The site considered here, on a bacterial PaaI family thioesterase, posed a problem of mixed chemistry. It spanned the end of a helix, a stretch of strand and several loops, placing hydrophobic side chains among charged groups and exposed backbone. A binder covering such a surface has to bury the nonpolar parts while replacing the hydrogen bonds that the polar parts would otherwise make with water.

The target sequence was: MDKQALQAHFEQVLADAEPEFGKFFLARFYGLDIEYVGERCRVTLPIREHTLNPVGKLHGGVLATALDVSMGHLIHHVTGQGGSTVEMKIQYLRPADSGRIVCEACFLKQGRSLAFMESRATNEDGKLIAVATATWAMPKPQG

The starting binder was a nanobody (VHH) with the sequence: EVQLVESGGGVVQPGGSLRLSCVASRIIFSLYMMAWYRQTPGNQRDWLATINAIGITDYADSVKGRFTVSRDNAKNTVYLQMNSLRPEDTALYYCRDVISNYWGQGTLVTVSS

Structure prediction before any mutation:
């Protein structure tokens, strides 16, 4: 691990991060690129040395963060507000150790105050890395 | 369950304009993001535009600059203003409640060649 480069990255993130959608510390630190395509939110996660687990594969918790961020940012995109994760289940289907992972979120179904969502993570070859399903508490409409 | 009814379709000359409307009724849940799609026979529905709960819009490249989506929340209505119409815009146009995954029945737009 290049500790000097990681220190510089950490300091840049501290300088740039804001407590806002798209700009918060974890998004900056993991280098997440967040974009919206049609009805979906796409989060691109670059695999870097500080995102690896002890056996040299993308850390499941880092991938979970990207999946959760993709769903939460889709809710913000749709509502102008934030939702809350009630539960999330992840199936990890293929390891990854380099390149970029794309997490793409969509809605499955809305209930009265809940939304049911999915996010699918794929590598640069289009192979499915993980799938998350989740229940989210929706924000109250602004009155 | 929400009902979505599109209207305003018809026959128009190339270069012409149409304004489509989508009226939502039987709203049990809040309307958040609404979308417009179109479909030609034998093909999947193509996304055109979205508008979220606070009026932020997005467009497919094929219609950007020609189509404008808007909403009137007091009337539970979403509009699609279509300008500079081309024969390839001929299709059945649908509105959709994105979060609840409900669709309207569609309104036909024909741009005569």
């Amino acid at each position: 691990m290049d500790k000097q480069a990681l220190q510089a990255h950490f300091e840049q993130v501290l300088a740039d991060a804001e407590p806002e959608f798209g700009k918060f510390f974890l998004a900056r630190f993991y280098g997440l690129d967040i974009e919206y395509v049609g009805e979906r939110c796409r989060v691109t996660l670059p695999i870097r040395e500080h995102t690896l687990n002890p056996v040299g594969k993308l850390h499941g918790g880092v991938l979970a963060t990207a999946l959760d961020v993709s769903m939460g940012h889709l809710i913000h995109h749709v509502t102008g507000q934030g939702g809350s994760t009630v539960e999330m289940k992840i199936q990890y289907l293929r390891p990854a150790d380099s390149g970029r992972i794309v997490c793409e979120a969509c809605f499955l179904k809305q209930g009265r105050s809940l939304a049911f969502m999915e996010s699918r993570a794929t590598n640069e070859d289009g192979k499915l890395i993980a799938v998350a399903t989740a229940t989210w508490a929706m924000p109250k409409p602004q009155g | 369950e929400v009902q979505l009814v599109e209207s305003g379709g018809g026959v128009v000359q190339p270069g012409g304009s149409l304004r489509l409307s989508c009226v939502a009724s039987r709203i049990i849940f809040s309307l958040y993001m609404m979308a417009w799609y179109r479909q030609t026979p034998g093909n999947q529905r193509d996304w055109l535009a979205t508008i979220n709960a606070i009026g932020i819009t997005d467009y497919a490249d094929s219609v950007k600059g020609r189509f404008t989506v808007s909403r009137d929340n007091a009337k539970n209505t979403v509009y699609l203003q279509m300008n500079s119409l081309r024969p390839e815009d001929t299709a059945l146009y649908y509105c959709r409640d994105v979060i609840s995954n409900y669709w309207g029945q569609g309104t036909l737009v024909t741009v005569s060649s």

Residues were numbered sequentially along each chain, without an antibody numbering scheme. A script chose the swaps and applied them to the best design so far, termed the template. All structures and outcomes described here were computed, and none was checked at the bench.

The first design, p.Phe29His/p.Asn101Gln, improved predicted binding over the starting nanobody. In CDR1, Phe29 had rested against target Gln110, Gly111 and Arg112, whereas the smaller, more polar histidine kept only the contact with Gln110. In CDR3, Asn101 had merely grazed target Leu108, but glutamine, longer by one methylene group, formed a hydrogen bond to the backbone of target Phe107. The extra reach may have helped, although the swaps were not tested separately. Both were carried forward in the new template.

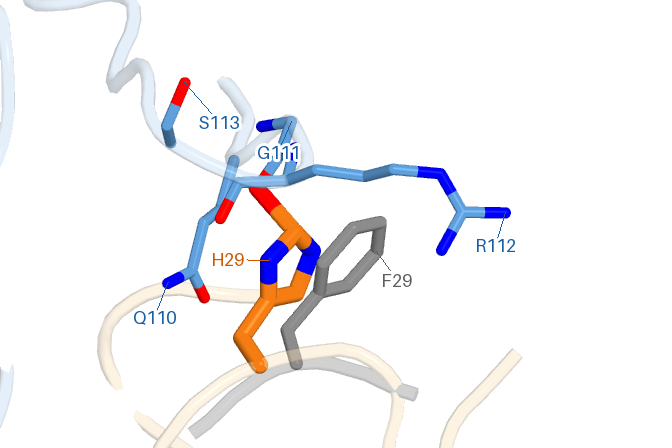
The p.Phe29His swap beside target Gln110, Gly111, Arg112 and Ser113, with the old side chain in gray, the new one in orange and target residues in blue. These views use one predicted model apiece and draw its polar contacts as dashes; some don't hold up in repeat predictions, and the text doesn't count them.

The p.Val98Asn/p.Ile99Tyr design gave a large predicted loss. In the template, binder Val98 lay against target Glu39, and Ile99 against target Val78, Phe107 and Gln110. The variant could not be placed reliably on the target, so its contacts were unknown. A polar amide next to a bulky phenol plausibly fitted poorly where compact aliphatic side chains had met a partly hydrophobic surface.

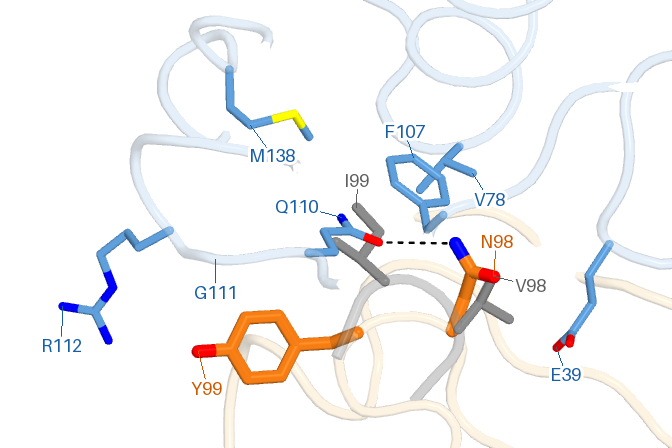
The p.Val98Asn/p.Ile99Tyr swaps, with target residues including Glu39, Val78, Phe107 and Gln110.

With p.His29Asn/p.Arg96Gly, predicted binding was sharply reduced. Binder His29 had touched target Gln110, while Arg96 had lain along target Glu39 and formed a salt bridge with it. No dependable arrangement of the new complex emerged. Glycine has no side chain with which to pair a carboxylate, making loss of the salt bridge a likely cause, though a contribution from Asn29 could not be excluded.

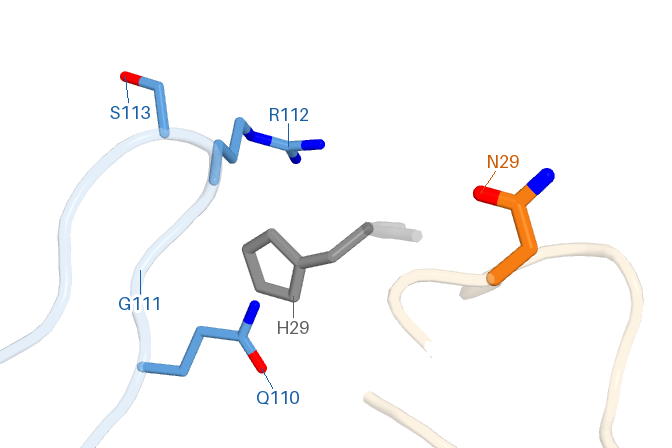
The p.His29Asn swap, overlaid on the template's pose near target Gln110, Gly111, Arg112 and Ser113.

Predicted binding was essentially unchanged by p.His29Tyr/p.Tyr32Phe. Tyr29 retained the contact with target Gln110 and extended to Arg112. Phe32 sat against target Val78, Thr79 and Met138 as the tyrosine had, but without a hydroxyl it lost the hydrogen bond to the backbone of Pro139. The bond from binder Gln101 to target Phe107 also disappeared. The aromatic ring may therefore have supplied much of what position 32 contributed, or the wider contact at position 29 may have offset the losses. The template was kept.

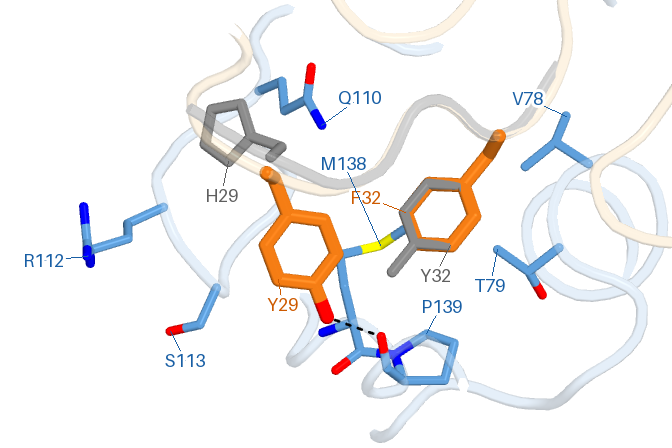
The p.His29Tyr/p.Tyr32Phe swaps among target residues including Val78, Thr79, Gln110, Arg112, Met138 and Pro139.

The p.Ile54Leu/p.Val98Pro design was predicted to destabilize the complex severely. Ile54, in CDR2, had covered target Gly80, and binder Val98 had adjoined target Glu39; the modelled position of the variant was too uncertain to show what replaced these contacts. Proline restricts the backbone and removes an amide hydrogen, so it may have distorted CDR3, although the altered branching of leucine could also have mattered.

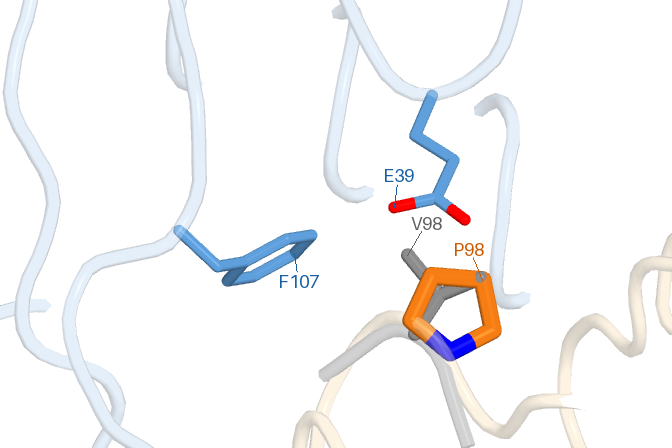
The p.Val98Pro swap beside target Glu39 and Phe107.

Combining p.His29Tyr/p.Gln101Asn produced a large predicted loss. The template's His29 contacted target Gln110 and its Gln101 bonded to the backbone of target Phe107, but the variant had no well-defined binding mode. The contacts did not explain so large an effect: Tyr29 had been tolerated alongside Phe32, that same design had lost the Gln101 hydrogen bond without evident cost, and Asn101 had been present at the start.

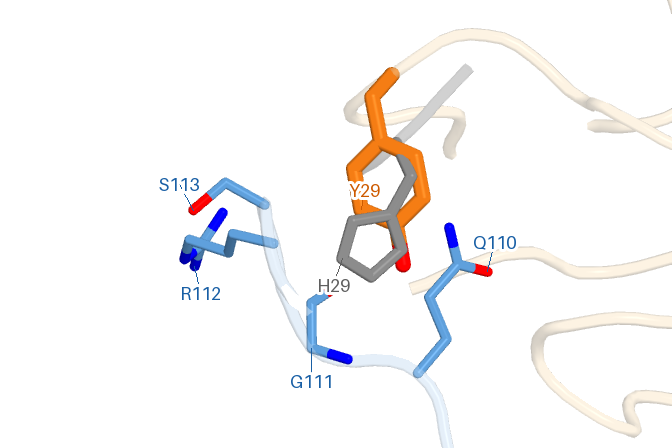
The p.His29Tyr swap, superimposed on the template's pose beside target Gln110, Gly111, Arg112 and Ser113.

For p.Asp58Lys/p.Ser100Arg, predicted binding was greatly reduced. Binder Asp58 had made no persistent contact with the target, and Ser100 had only brushed target Gln110. Neither new side chain could be located with confidence relative to the target. Together the swaps added considerable positive charge and length, which might have disturbed the binder's loops or crowded the interface, but the sparse original contacts offered no firm explanation.

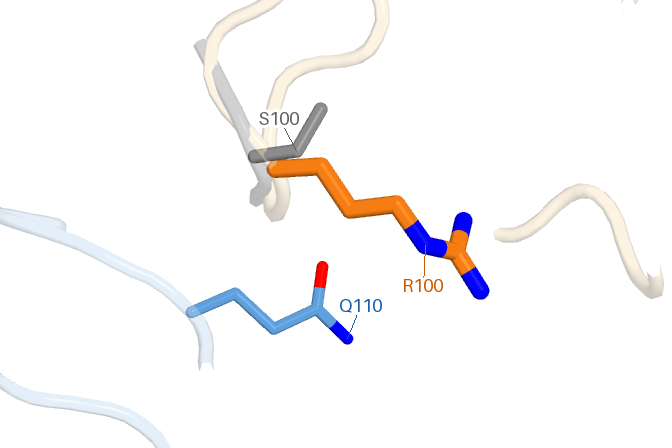
The p.Ser100Arg swap, overlaid on the template's pose next to target Gln110.

The p.Ala53Ser/p.Tyr102Glu swaps were predicted to destabilize the complex strongly. Binder Ala53 had shared a backbone-to-backbone hydrogen bond with target Val78 and leaned on Thr79, whereas Tyr102 had no lasting target contact. The variant yielded no trustworthy complex. Serine can in principle make the same backbone bond, so the cost may have come from its hydroxyl in a close-fitting position, or from an indirect effect of glutamate on CDR3.

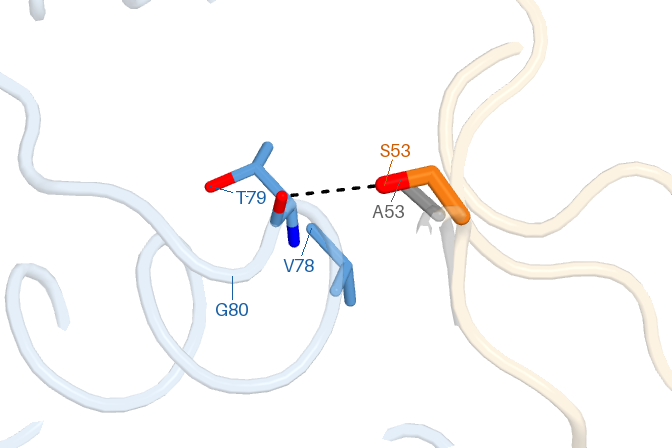
The p.Ala53Ser swap beside target Val78, Thr79 and Gly80.

The p.Ala53Trp/p.Arg96Lys design left predicted binding about the same. Lys96 preserved both the packing and the salt bridge with target Glu39, suggesting that either long cationic side chain could serve. Trp53 lay over target Thr79 and Gly80 but gave up the backbone bond to Val78. Elsewhere, binder Tyr32 lost its interactions with target Met138 and Pro139, and binder Asn52 lost its bond to the backbone of target His77. In exchange, binder Val98 and Gln101 came to rest on target Phe107, and Gln101 bonded to target Glu39. These shifts appeared to cancel, and neither swap was retained.

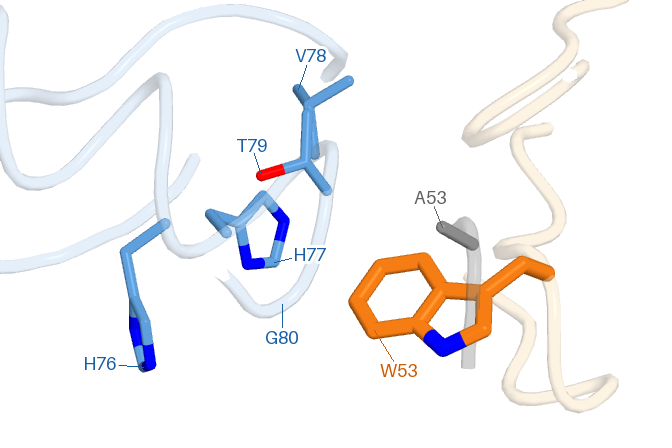
The p.Ala53Trp swap with target His76, His77, Val78, Thr79 and Gly80.

With p.His29Tyr/p.Met33Tyr came a large predicted loss. Binder Met33 had fitted against target His77 and Val78 at the helix end, and His29 against target Gln110; no reliable contacts could be assigned afterwards. A rigid ring may have been unable to follow a surface that flexible methionine accommodated. Tyr29, however, had appeared in both a neutral and a strongly unfavorable design, so its share remained uncertain.

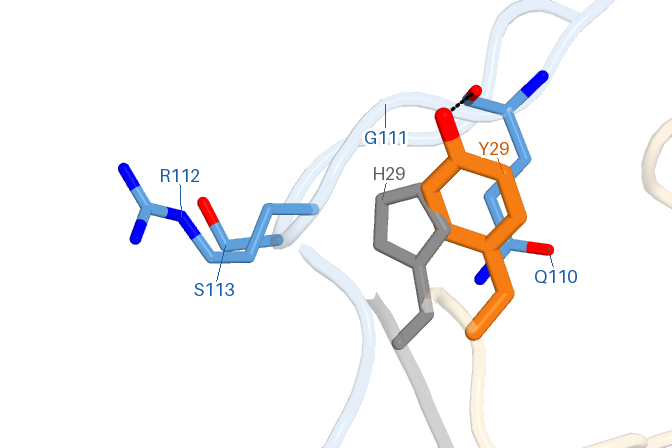
The p.His29Tyr swap near target Gln110, Gly111, Arg112 and Ser113.

Introducing p.His29Asn/p.Tyr32Leu reduced predicted binding drastically. The swaps replaced the histidine next to target Gln110 and the tyrosine that spanned target Val78, Thr79 and Met138 while bonding to Pro139, and the binder no longer adopted a clear orientation. Leucine is hydrophobic but lacks the flat face and reach of phenylalanine, which had been tolerated. This was consistent with a need for a ring at position 32, although Asn29 may also have contributed.

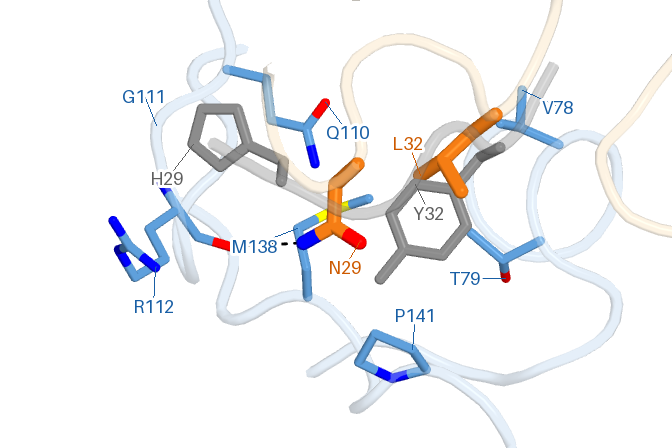
The p.His29Asn/p.Tyr32Leu swaps, with target residues including Val78, Thr79, Gln110, Met138 and Pro141.

The p.His29Trp/p.Arg96His design was predicted to make the complex far less stable. Its placement was unresolved, leaving no evidence that the former contacts with target Gln110 and Glu39 survived. Histidine is shorter than arginine or lysine and mostly uncharged at neutral pH, so it would be a poor partner for Glu39. This reading fitted the glycine and lysine variants at position 96 as well, though the bulk of Trp29 was a confounding factor.

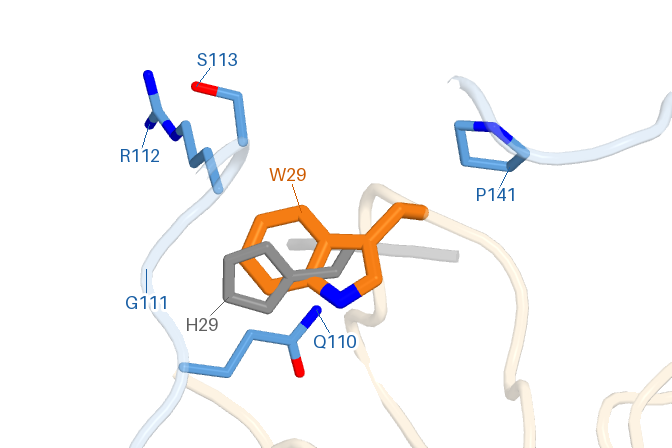
The p.His29Trp swap beside target Gln110, Gly111, Arg112, Ser113 and Pro141.

The p.Gly55Arg/p.Ile99Val design gave a large predicted gain. Binder position 55 had no sustained target contact before or after, and Val99 met the same target residues as isoleucine had: Val78, Phe107 and Gln110. The differences lay nearby. The backbone of binder Ser30 gained a hydrogen bond to target Gln110, binder Ser100 settled against that same residue, and binder Gln101 against target Phe107. Trimming one carbon at position 99 may have let the loops sit closer, but an indirect effect of Arg55 on charge or loop shape was also possible. This design became the template.

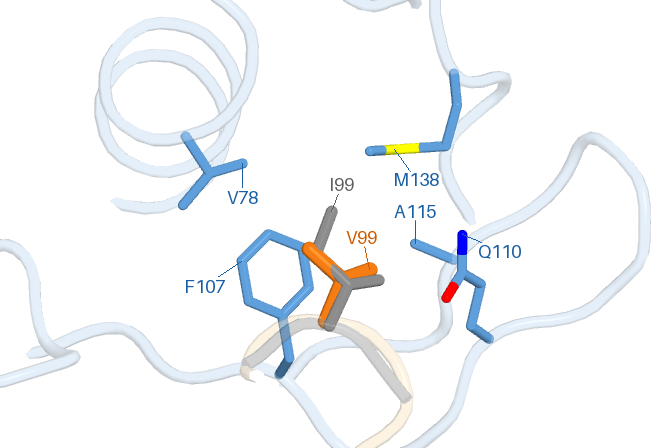
The p.Ile99Val swap among target Val78, Phe107, Gln110, Ala115 and Met138.

Relative to this template, p.His29Ser/p.Ser100Gln reduced predicted binding. His29 had by now been both touching and hydrogen bonding to target Gln110, whereas the short Ser29 made no stable contact. Gln100 stayed against Gln110 but lacked the backbone hydrogen bond that Ser100 had made to it. Binder Ser30 also lost its bond to Gln110, and binder Tyr37 its packing against target Glu39. The thinning of the polar network around Gln110 was a reasonable explanation, and the swaps were discarded.

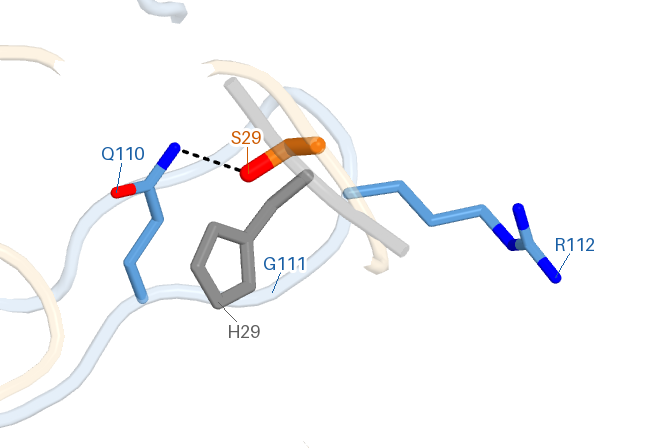
The p.His29Ser swap next to target Gln110, Gly111 and Arg112.

For p.Tyr32Leu/p.Ser100Tyr, the predicted loss was large. Leu32 reached only target Thr79, forfeiting Val78, Met138 and the bond to Pro139. Tyr100 touched target Gln110 without the former backbone hydrogen bond, and binder His29 and Ser30 lost their hold on that residue too. Both designs containing Leu32 had thus fared badly, and the shrunken contact here supported a role for the aromatic ring, although the bulky Tyr100 could itself have displaced the loops.

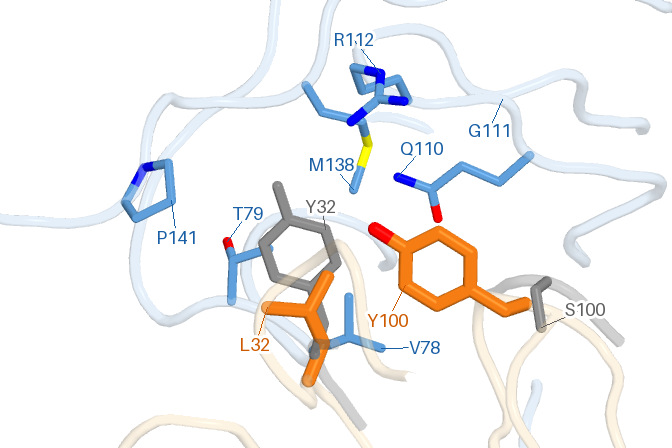
The p.Tyr32Leu/p.Ser100Tyr swaps, with target residues including Val78, Thr79, Gln110 and Met138.

The p.Ile28Asn/p.Leu31Tyr swaps were predicted to stabilize the complex. Asn28, like the isoleucine before it, only skimmed target Arg112, and neither residue at position 31 engaged the target consistently. The neighboring binder Tyr32 gained a contact with target Gln110, while binder Tyr37 ceased to pack against target Glu39 but remained hydrogen bonded to it. Direct contacts of the swapped residues did not account for the gain, which may have reflected a subtle change in the shape of CDR1. Both swaps were retained.

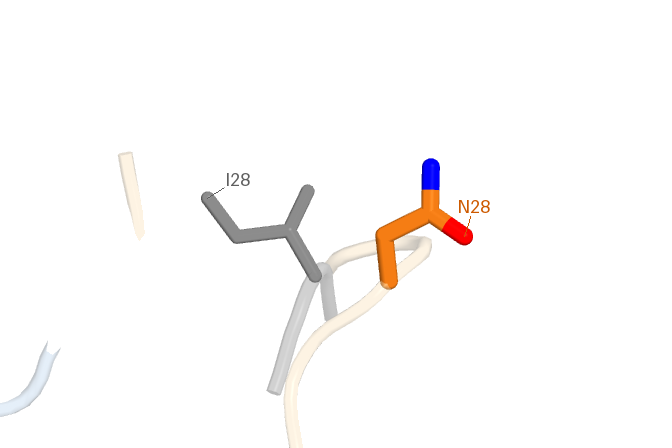
The p.Ile28Asn swap, with no target residue near enough to be drawn.

This design was the best overall, with a confidently modelled interface and predicted binding greatly improved over the start. It carried p.Ile28Asn/p.Phe29His/p.Leu31Tyr/p.Gly55Arg/p.Ile99Val/p.Asn101Gln, and its sequence was: EVQLVESGGGVVQPGGSLRLSCVASRINHSYYMMAWYRQTPGNQRDWLATINAIRITDYADSVKGRFTVSRDNAKNTVYLQMNSLRPEDTALYYCRDVVSQYWGQGTLVTVSS

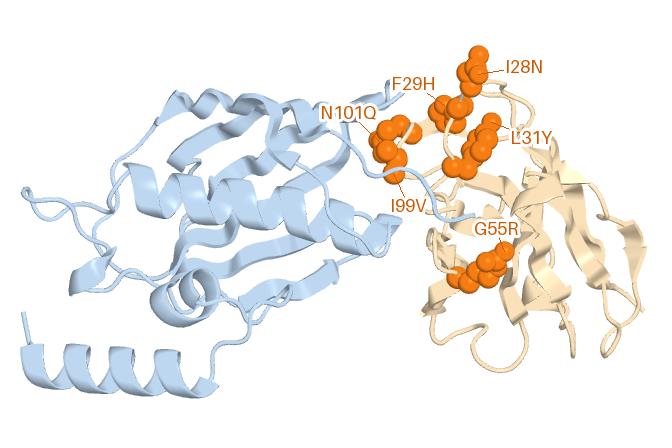
The whole final complex, with the target in pale blue, the binder in pale orange and the side chains that differ from the start as orange spheres.

Taken together, the predictions favored a binder that met each part of the site with matching chemistry. Target Glu39 called for a long cation at binder position 96, either arginine or lysine, supported by Tyr37 and Val98. The nonpolar surface around target Val78, Phe107 and Met138 was best served by an aromatic ring at position 32 and a compact branched residue at 99, with Gln101 alongside. Binder Met33, Asn52, Ala53 and Ile54 covered the helix end through packing and bonds to its backbone. Target Gln110 was best surrounded by hydrogen bonds from binder His29 and the backbones of Ser30 and Ser100. Asn28, Tyr31 and Arg55 accompanied gains while making little or no contact.

The predictions disfavored designs that removed the charge at position 96, placed leucine at 32, put asparagine or proline at 98, or enlarged the side chains at 33, 99 or 100. Because every swap was made with a partner, each of these preferences remained an inference about its position.